Engineer: The target is glucosamine-6-phosphate deaminase 1 from Bacillus subtilis: MKVMECQTYEELSQIAARITADTIKEKPDAVLGLATGGTPEGTYRQLIRLHQTENLSFQNITTVNLDEYAGLSSDDPNSYHFYMNDRFFQHIDSKPSRHFIPNGNADDLEAECRRYEQLVDSLGDTDIQLLGIGRNGHIGFNEPGTSFKSRTHVVTLNEQTRQANARYFPSIDSVPKKALTMGIQTILSSKRILLLISGKSKAEAVRKLLEGNISEDFPASALHLHSDVTVLIDREAASLRP

The starting minibinder is: MNVEEFIKILEKFLNDPSIKFSDFLRRFLKYALKELKKALNTPDADRAGYYFYNAIKRQAQHSKPASDLYEELKREVL

The predicted pose of the binder on its target:
């Protein structure tokens, strides 16, 4: 596990985008594992900038996303389908037929998880997997207690989480109850992991991760089992390091 | 928020053949229209209105049709 400390979120995002761009330049048909949330937004902006200013092309890459909400329209602003189009795909030259995100509206969610896992396997090992980390150490929707052997699966969102998120949705009935997520073993199958961690609220998670204790109660600790992990942290996220 | 007017403006923009939305934006706006119609005359109408208004505001940074729509919404529904 290689740790790189950056001064700012912007510097972290520039470095993450450069690493990703170098992967694409070396392998123009690379498979990219992509994440949502606040942390990778800067990385996507920097990749778009490299597309516009350095002629970085995405036309032959394939993308696979970690997760998606169940029962939420892919056109809903809170969907990860929408997020990826809004924040990344509409601004670059990648082909929509090569963008893969779990189908949260499948009639049989368990069958969709098996389909998605088989799809990811069929693409070969993901060349670079972008990840964020939760304050409790979760990766994707793999919460504390998730098996390190887990593959793509359905998770039930707890009621406290649903109520905390209700303010971001147009009604309580629209708040997702379930999600589909790549499992921890699925994530560990990638060739390289780029873990992005930004902000003071993540400082305790960084401290725990870097202690090196491997436990299913802290899912990101599974990354110590991977042979090629780069962790980018900004100064605020590093604030509790010795 | 005037959700009835929001619905009318969305219909006007979506039904105008001279207005070229991207496939992504057109699908989103059709979804927004459907959800606003469902929310109309419910306690959630204002909340749904602000939800989609703010999403359109974000899109306005990336396309002329979205910008034109946003500016009309800003004048008429708030």
């Amino acid at each position: 596990m290689k740790v790189m400390e950056c001064q700012t979120y912007e510097e972290l995002s520039q470095i993450a985008a450069r690493i990703t761009a170098d992967t694409i330049k070396e392998k123009p048909d690379a498979v990219l594992g992509l994440a949502t949330g606040g942390t990778p937004e800067g990385t996507y902006r920097q990749l778009i900038r490299l597309h516009q200013t350095e002629n970085l092309s995405f036309q032959n890459i394939t993308t696979v996303n970690l997760d998606e909400y169940a029962g939420l329209s892919s056109d809903d602003p809170n969907s990860y389908h929408f997020y990826m189009n809004d924040r990344f795909f509409q601004h670059i030259d990648s082909k929509p037929s090569r963008h893969f995100i779990p189908n949260g509206n499948a009639d049989d969610l368990e069958a969709e998880c098996r389909r998605y896992e088989q799809l990811v396997d069929s693409l070969g090992d993901t060349d670079i997997q972008l990840l964020g980390i939760g304050r409790n150490g979760h990766i994707g929707f793999n919460e504390p207690g998730t098996s390190f052997k887990s593959r793509t699966h359905v998770v039930t969102l707890n009621e406290q989480t649903r109520q905390a998120n209700a303010r971001y949705f147009p009604s309580i009935d629209s708040v997702p109850k379930k999600a589909l997520t790549m499992g921890i073993q699925t994530i560990l199958s990638s060739k390289r992991i780029l873990l992005l961690i930004s902000g003071k609220s993540k400082a305790e998670a960084v401290r725990k991760l870097l202690e090196g204790n491997i436990s299913e109660d802290f899912p990101a600790s599974a990354l110590h089992l991977h042979s090629d992990v780069t962790v980018l942290i900004d100064r605020e996220a590093a604030s509790l390091r010795p | 928020m005037n959700v009835e007017e929001f619905i009318k403006i969305l219909e006007k923009f979506l039904n105008d053949p001279s207005i070229k939305f991207s496939d992504f934006l057109r699908r989103f706006l059709k979804y927004a229209l459907k959800e606003l119609k469902k929310a109309l005359n419910t306690p959630d109408a204002d909340r749904a209105g602000y939800y989609f208004y703010n999403a359109i505001k974000r899109q306005a940074q990336h396309s002329k049709p979205a910008s034109d729509l946003y500016e009309e919404l800003k004048r008429e529904v708030l």

Analyst: All structures and outcomes here are computed predictions, so real binding may differ.

Engineer: Binder residues D23 and D68 have no steady target contact. I claim D23K/D68E binds better than the start. Agree or disagree?

Analyst: Disagree; predicted binding is about equal. Neither new residue engages the target. Binder R27 gains a hydrogen bond to target S74 while binder R58 loses its salt bridge to target D86, perhaps an even trade.

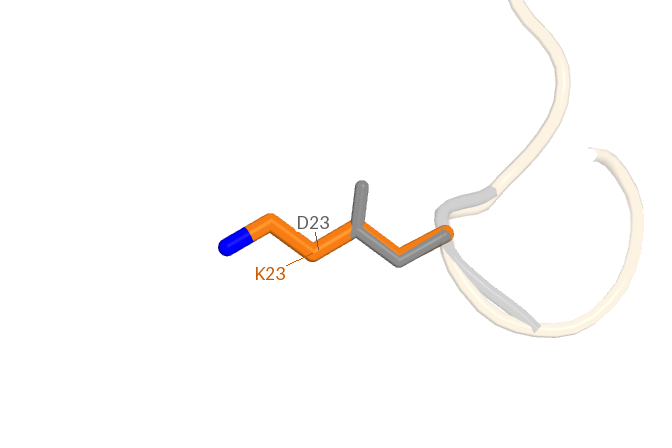
D23K, with the old side chain gray and the new orange; target residues, otherwise blue, are too distant to appear. Here and below, any dashes link polar atoms that lie close in one sampled model; some don't hold up in repeat predictions, and the text doesn't count them.

Engineer: Binder H62 rests against target H91, while L25 has no lasting target contact. Is the L25M/H62Y mutant a weaker or stronger partner?

Analyst: Stronger, by prediction, and it becomes the running best. Y62 still meets H91, M25 stays off the interface, and binder R58 now touches target R87. The larger ring may pack better, but either mutation could be responsible.

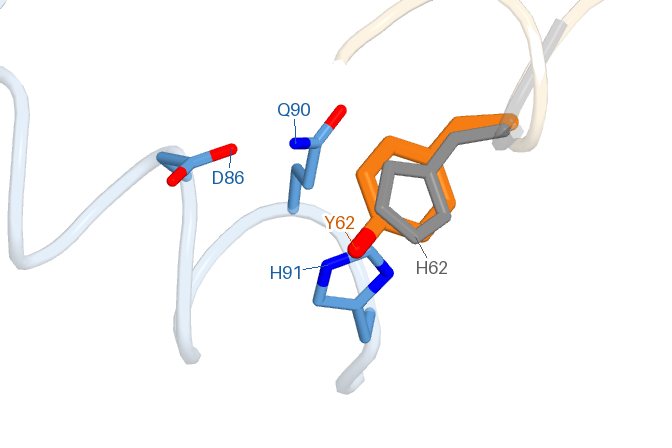
H62Y with target D86, Q90 and H91.

Engineer: Binder D44, in helix 3, touches target S171. Is binding lost with D44I?

Analyst: No, it's predicted to be preserved, though the mutation isn't kept. Isoleucine only grazes target P170 and S171, and binder R47 leaves S171, suggesting that packing on this serine matters little.

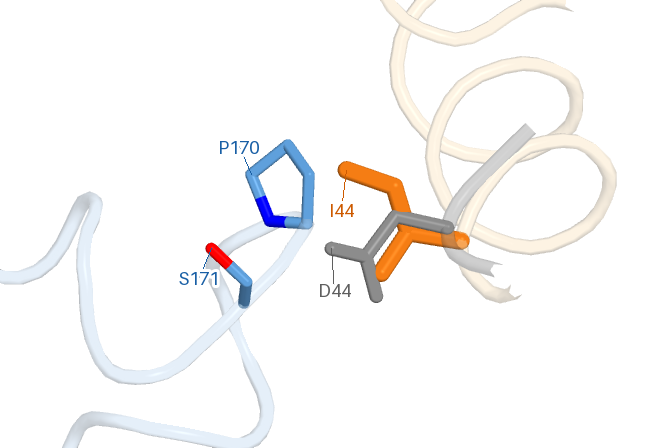
D44I with target P170 and S171.

Engineer: Binder Y51 hydrogen-bonds to target D76 and N78 and nestles against P77, Y168 and P170. Does Y51S weaken the interaction?

Analyst: Yes, it greatly weakens the modelled interaction. Serine merely brushes target N78 and Y168. It is probably too short to bridge these two loops or reach tyrosine's hydrogen-bond partners.

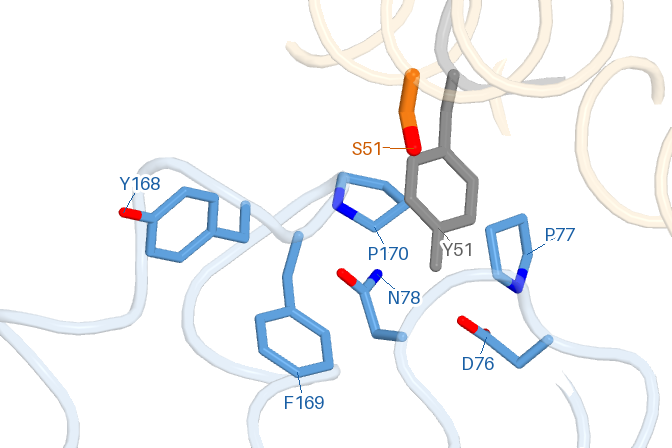
Y51S with target D76, P77, N78, Y168 and P170.

Engineer: Binder A48 grazes target P170, and binder R58 forms a salt bridge with target D86 beside the like-charged R87. In which direction does A48F/R58H push binding?

Analyst: Nowhere; predicted binding stays put, as does the running best. F48 packs against P170 and H58 hydrogen-bonds to D86. Added packing and less repulsion might offset the lost salt bridge, but the effects can't be separated.

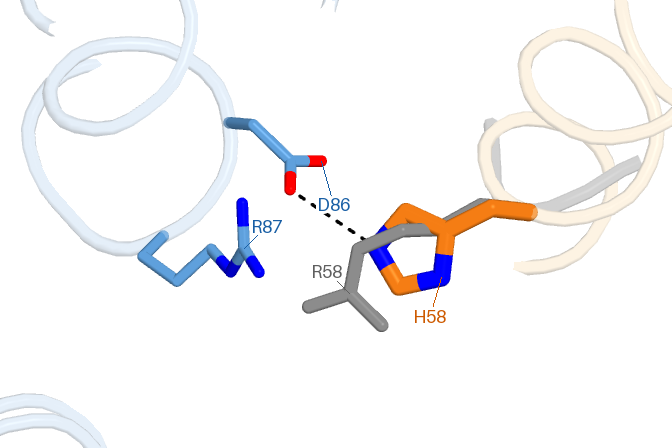
R58H with target D86 and R87.

Engineer: Binder Y31 lies along target S73, D75 and D76, hydrogen-bonding to D76, while binder R58 pairs with target D86. I claim Y31H/R58Y beats the running best. Agree?

Analyst: Disagree; it's predicted to bind far worse. H31 keeps the D76 bond but leaves S73, Y58 touches D86 without a salt bridge, and binder Q59 loses a hydrogen bond to target Q90. Lost polar contacts may explain it, though this pair alone can't assign blame.

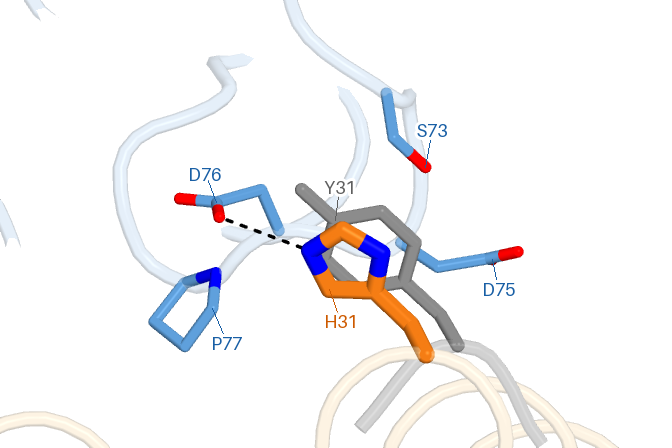
Y31H with target S73, D75, D76 and P77.

Engineer: Binder E35, in helix 2, makes no stable target contact. Is E35M a weaker or stronger partner?

Analyst: Slightly stronger, the prediction suggests, so it joins the running best. Methionine doesn't engage the target either, and the contacts don't explain the gain.

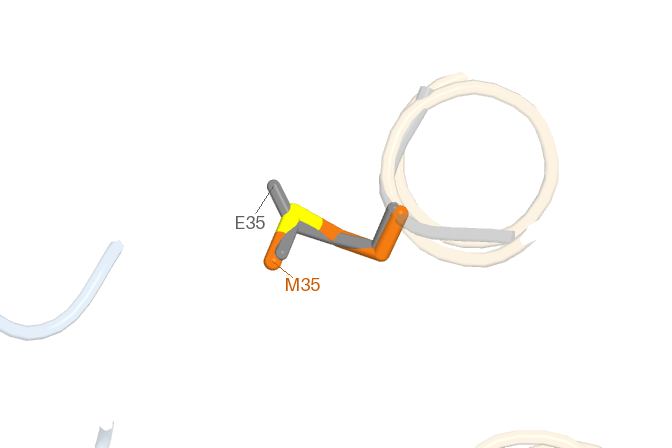
E35M, with no target residue near enough to draw.

Engineer: Binder K57, in helix 3, also lacks a steady partner on the target. Is binding lost with K57E?

Analyst: No, a little is gained in the prediction, and K57E is carried forward. E57 stays off the interface, while binder R27 adds packing against target D75. Any benefit is presumably indirect.

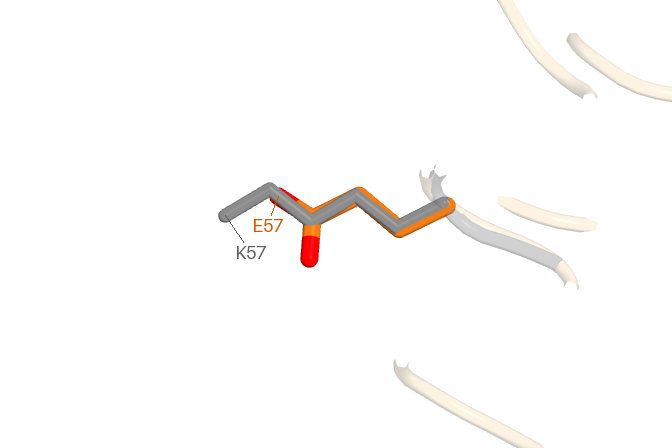
K57E, with no target residue close enough to show.

Engineer: Binder F13, in helix 1, is off the interface. Does F13Y weaken the interaction?

Analyst: No, the computed interaction is essentially unaffected, and F13 stays. Tyrosine finds no target partner, which may be why its hydroxyl adds nothing.

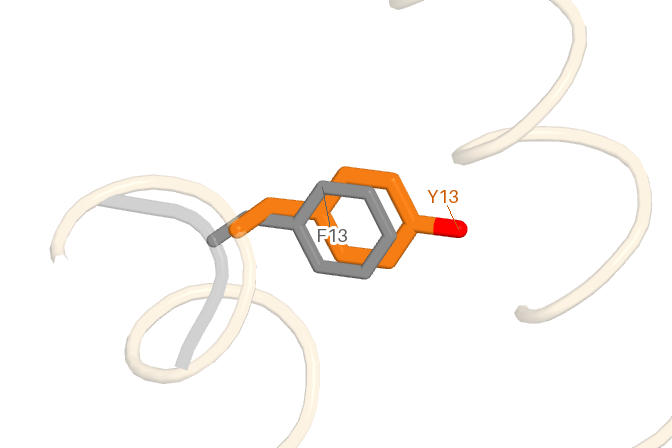
F13Y, with the target too distant to draw.

Engineer: Binder Y31, in helix 2, touches target S73 and D75 and hydrogen-bonds to D76. In which direction does Y31V push binding?

Analyst: Sharply downward, as modelled. Valine still meets S73 and D75 but loses D76 entirely, and binder Q59 loses its bond to target Q90. A short, nonpolar side chain seems ill suited to this acidic loop.

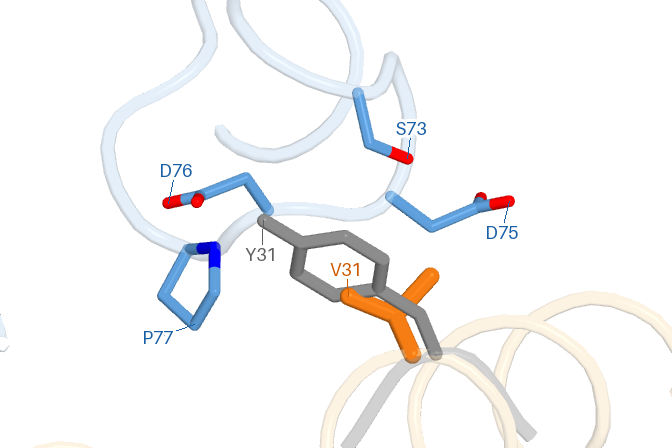
Y31V with target S73, D75, D76 and P77.

Engineer: Binder Y62 leans on target H91. I claim Y62T is a better binder than the running best. Agree or disagree?

Analyst: Disagree; it's expected to bind slightly worse. Threonine only skims target Q90 and H91, and binder Q59 no longer bonds to Q90. A ring probably supplies reach that threonine lacks.

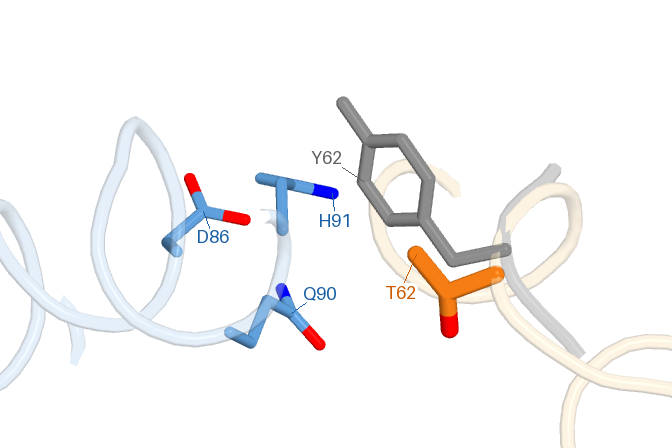
Y62T with target D86, Q90 and H91.

Engineer: Binder Q59, in helix 3, hydrogen-bonds to target D86 and Q90. Is Q59L a weaker or stronger partner?

Analyst: Much weaker, it appears from the prediction. Leucine holds no steady contact, the binder shifts on the target, and binder Y31 lets go of target D76. Glutamine's amide likely helps position the binder through bonds leucine can't form.

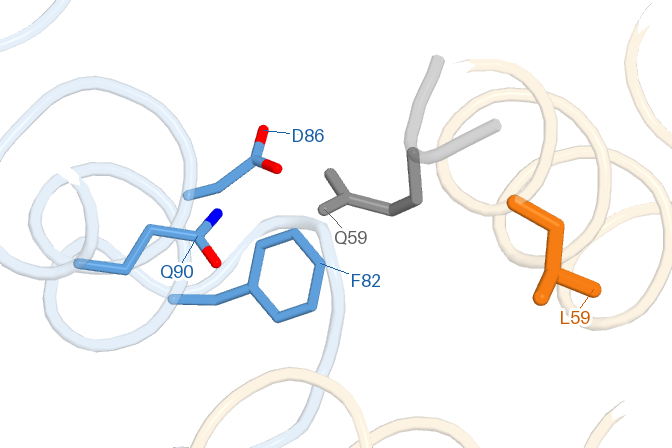
Q59L with target F82, D86 and Q90.

Engineer: Binder F28, in helix 2, sits against target P77 and F82. Is binding lost with F28Y?

Analyst: Yes, predicted binding declines. Tyrosine keeps both partners, so its contacts offer no clear reason. Its hydroxyl may be costly to bury against this nonpolar patch.

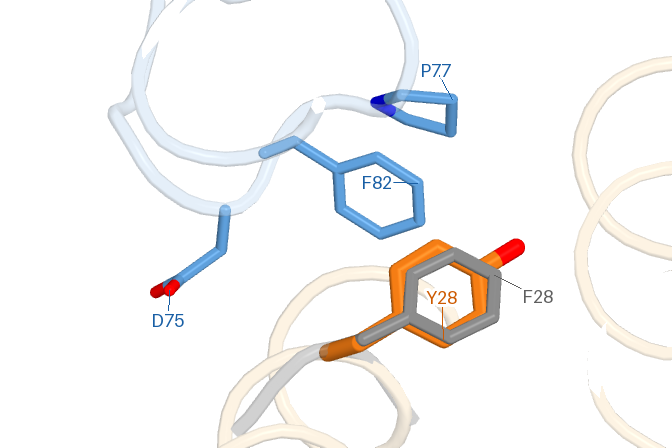
F28Y with target D75, P77 and F82.

Engineer: Binder Y31 spans target S73, D75 and D76. Does Y31H alone weaken the interaction?

Analyst: No, the predicted interaction is essentially unaffected, and Y31 stays. Histidine gives up S73 but keeps the D76 packing and hydrogen bond that valine loses, suggesting D76 is the partner that matters. This also points to R58Y, or the combination, as the trouble in Y31H/R58Y.

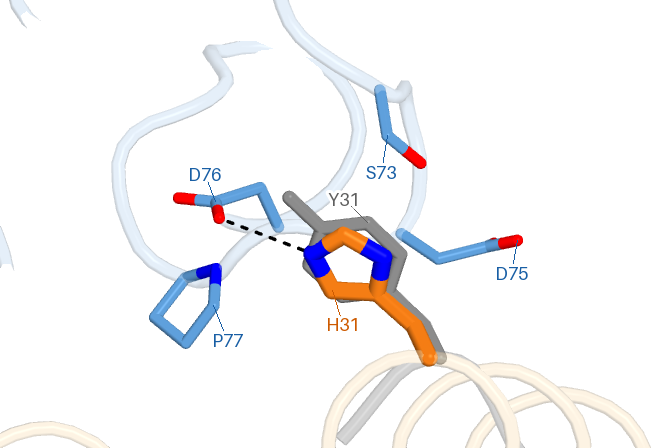
Y31H alone with target S73, D75, D76 and P77.

Engineer: Binder F24 covers target F82, N85, D86 and Q90, and binder Y62 meets target H91. In which direction does F24T/Y62L push binding?

Analyst: Steeply downward, by prediction. T24 makes only a hydrogen bond to N85, L62 just brushes D86 and Q90, and binder Y51 loosens its hold on target N78. Lost aromatic packing is a plausible cause, though each mutation's share is unknown.

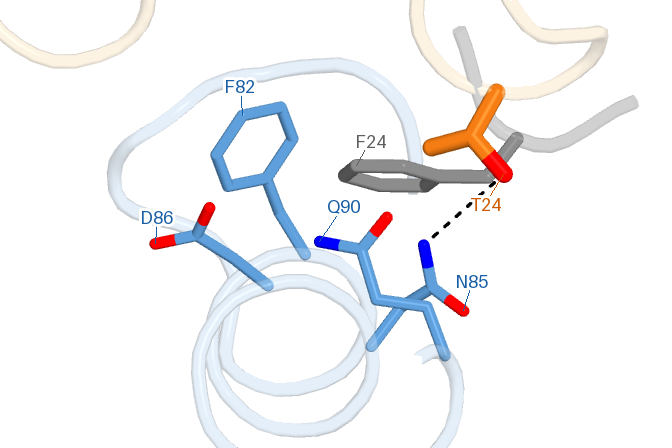
F24T with target F82, N85, D86 and Q90.

Engineer: Binder Y51 bonds to target D76 and N78 and now lies against P77, F169 and P170. I claim Y51H improves on the running best. Agree?

Analyst: Disagree; it's predicted to bind worse. Histidine retains D76, P77 and P170 and bonds to the backbone of target Y168, but loses N78 and F169. Like serine, though less severely, it seems too small to fill tyrosine's role.

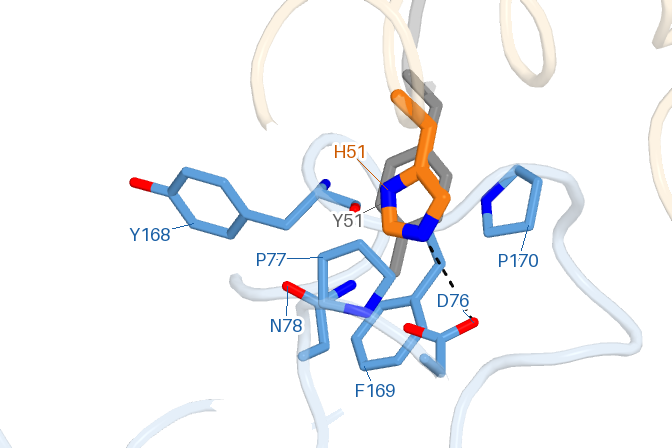
Y51H with target D76, P77, N78, Y168, F169 and P170.

Engineer: Binder Q59 links target D86 and Q90. Is Q59N a weaker or stronger partner?

Analyst: Weaker, as computed. Asparagine bonds to D86 but misses Q90. It carries the same amide on a shorter chain, so length appears to matter alongside polarity.

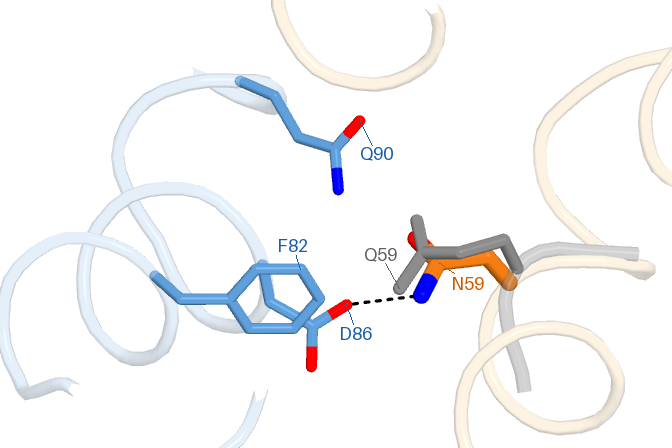
Q59N with target F82, D86 and Q90.

Engineer: Binder Y31 hydrogen-bonds to target D76, and binder Y62 rests on target H91. Is binding lost with Y31F/Y62N?

Analyst: Yes, modelled binding declines. F31 keeps its packing but has no hydroxyl for D76, N62 only grazes target Q90 and H91, and binder Q59 loses its Q90 bond. Either mutation could contribute.

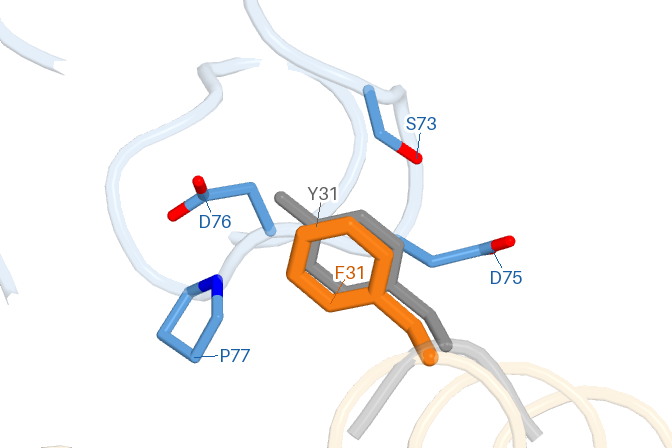
Y31F with target S73, D75, D76 and P77.

Engineer: Which design is best overall?

Analyst: The L25M/E35M/K57E/H62Y mutant, which has a confidently modelled interface and is predicted to bind far better than the start: MNVEEFIKILEKFLNDPSIKFSDFMRRFLKYALKMLKKALNTPDADRAGYYFYNAIERQAQYSKPASDLYEELKREVL

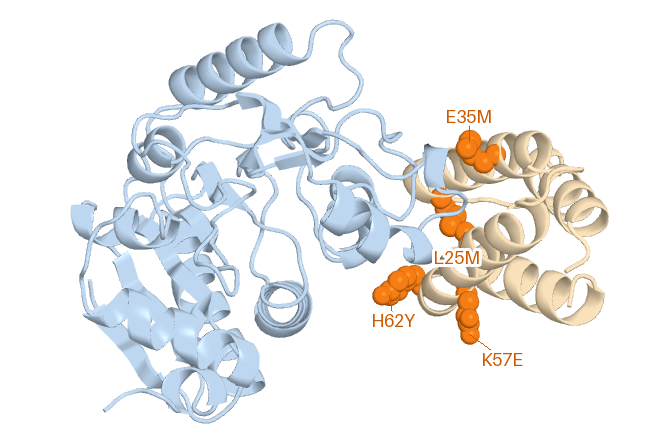
The final complex, with the target pale blue, the binder pale orange and side chains that differ from the start as orange spheres.

Engineer: What does this target want from a binder?

Analyst: The predictions favor aromatic packing combined with hydrogen bonds to the target's aspartates. On binder helix 3, that means tyrosine at 51 for target D76, N78 and the nearby prolines, and glutamine at 59 to reach both target D86 and Q90. Tyrosine at binder 62 seems modestly helpful against target H91. Binder 58 appears to suit a side chain that bonds to target D86, such as arginine.

On binder helix 2, they favor phenylalanine at 28 against target P77 and F82, and a hydrogen-bonding ring, tyrosine or histidine, at 31 for target D76. Binder F24 probably matters too, though that evidence comes from a double mutant. Binder R27 pairs with target D75, and binder R47 bonds to the backbone of target A166 and F169, but neither arginine is tested.

The predictions disfavor shrinking binder 51, making 59 shorter or nonpolar, adding a hydroxyl at 28, and placing a small nonpolar residue at 31.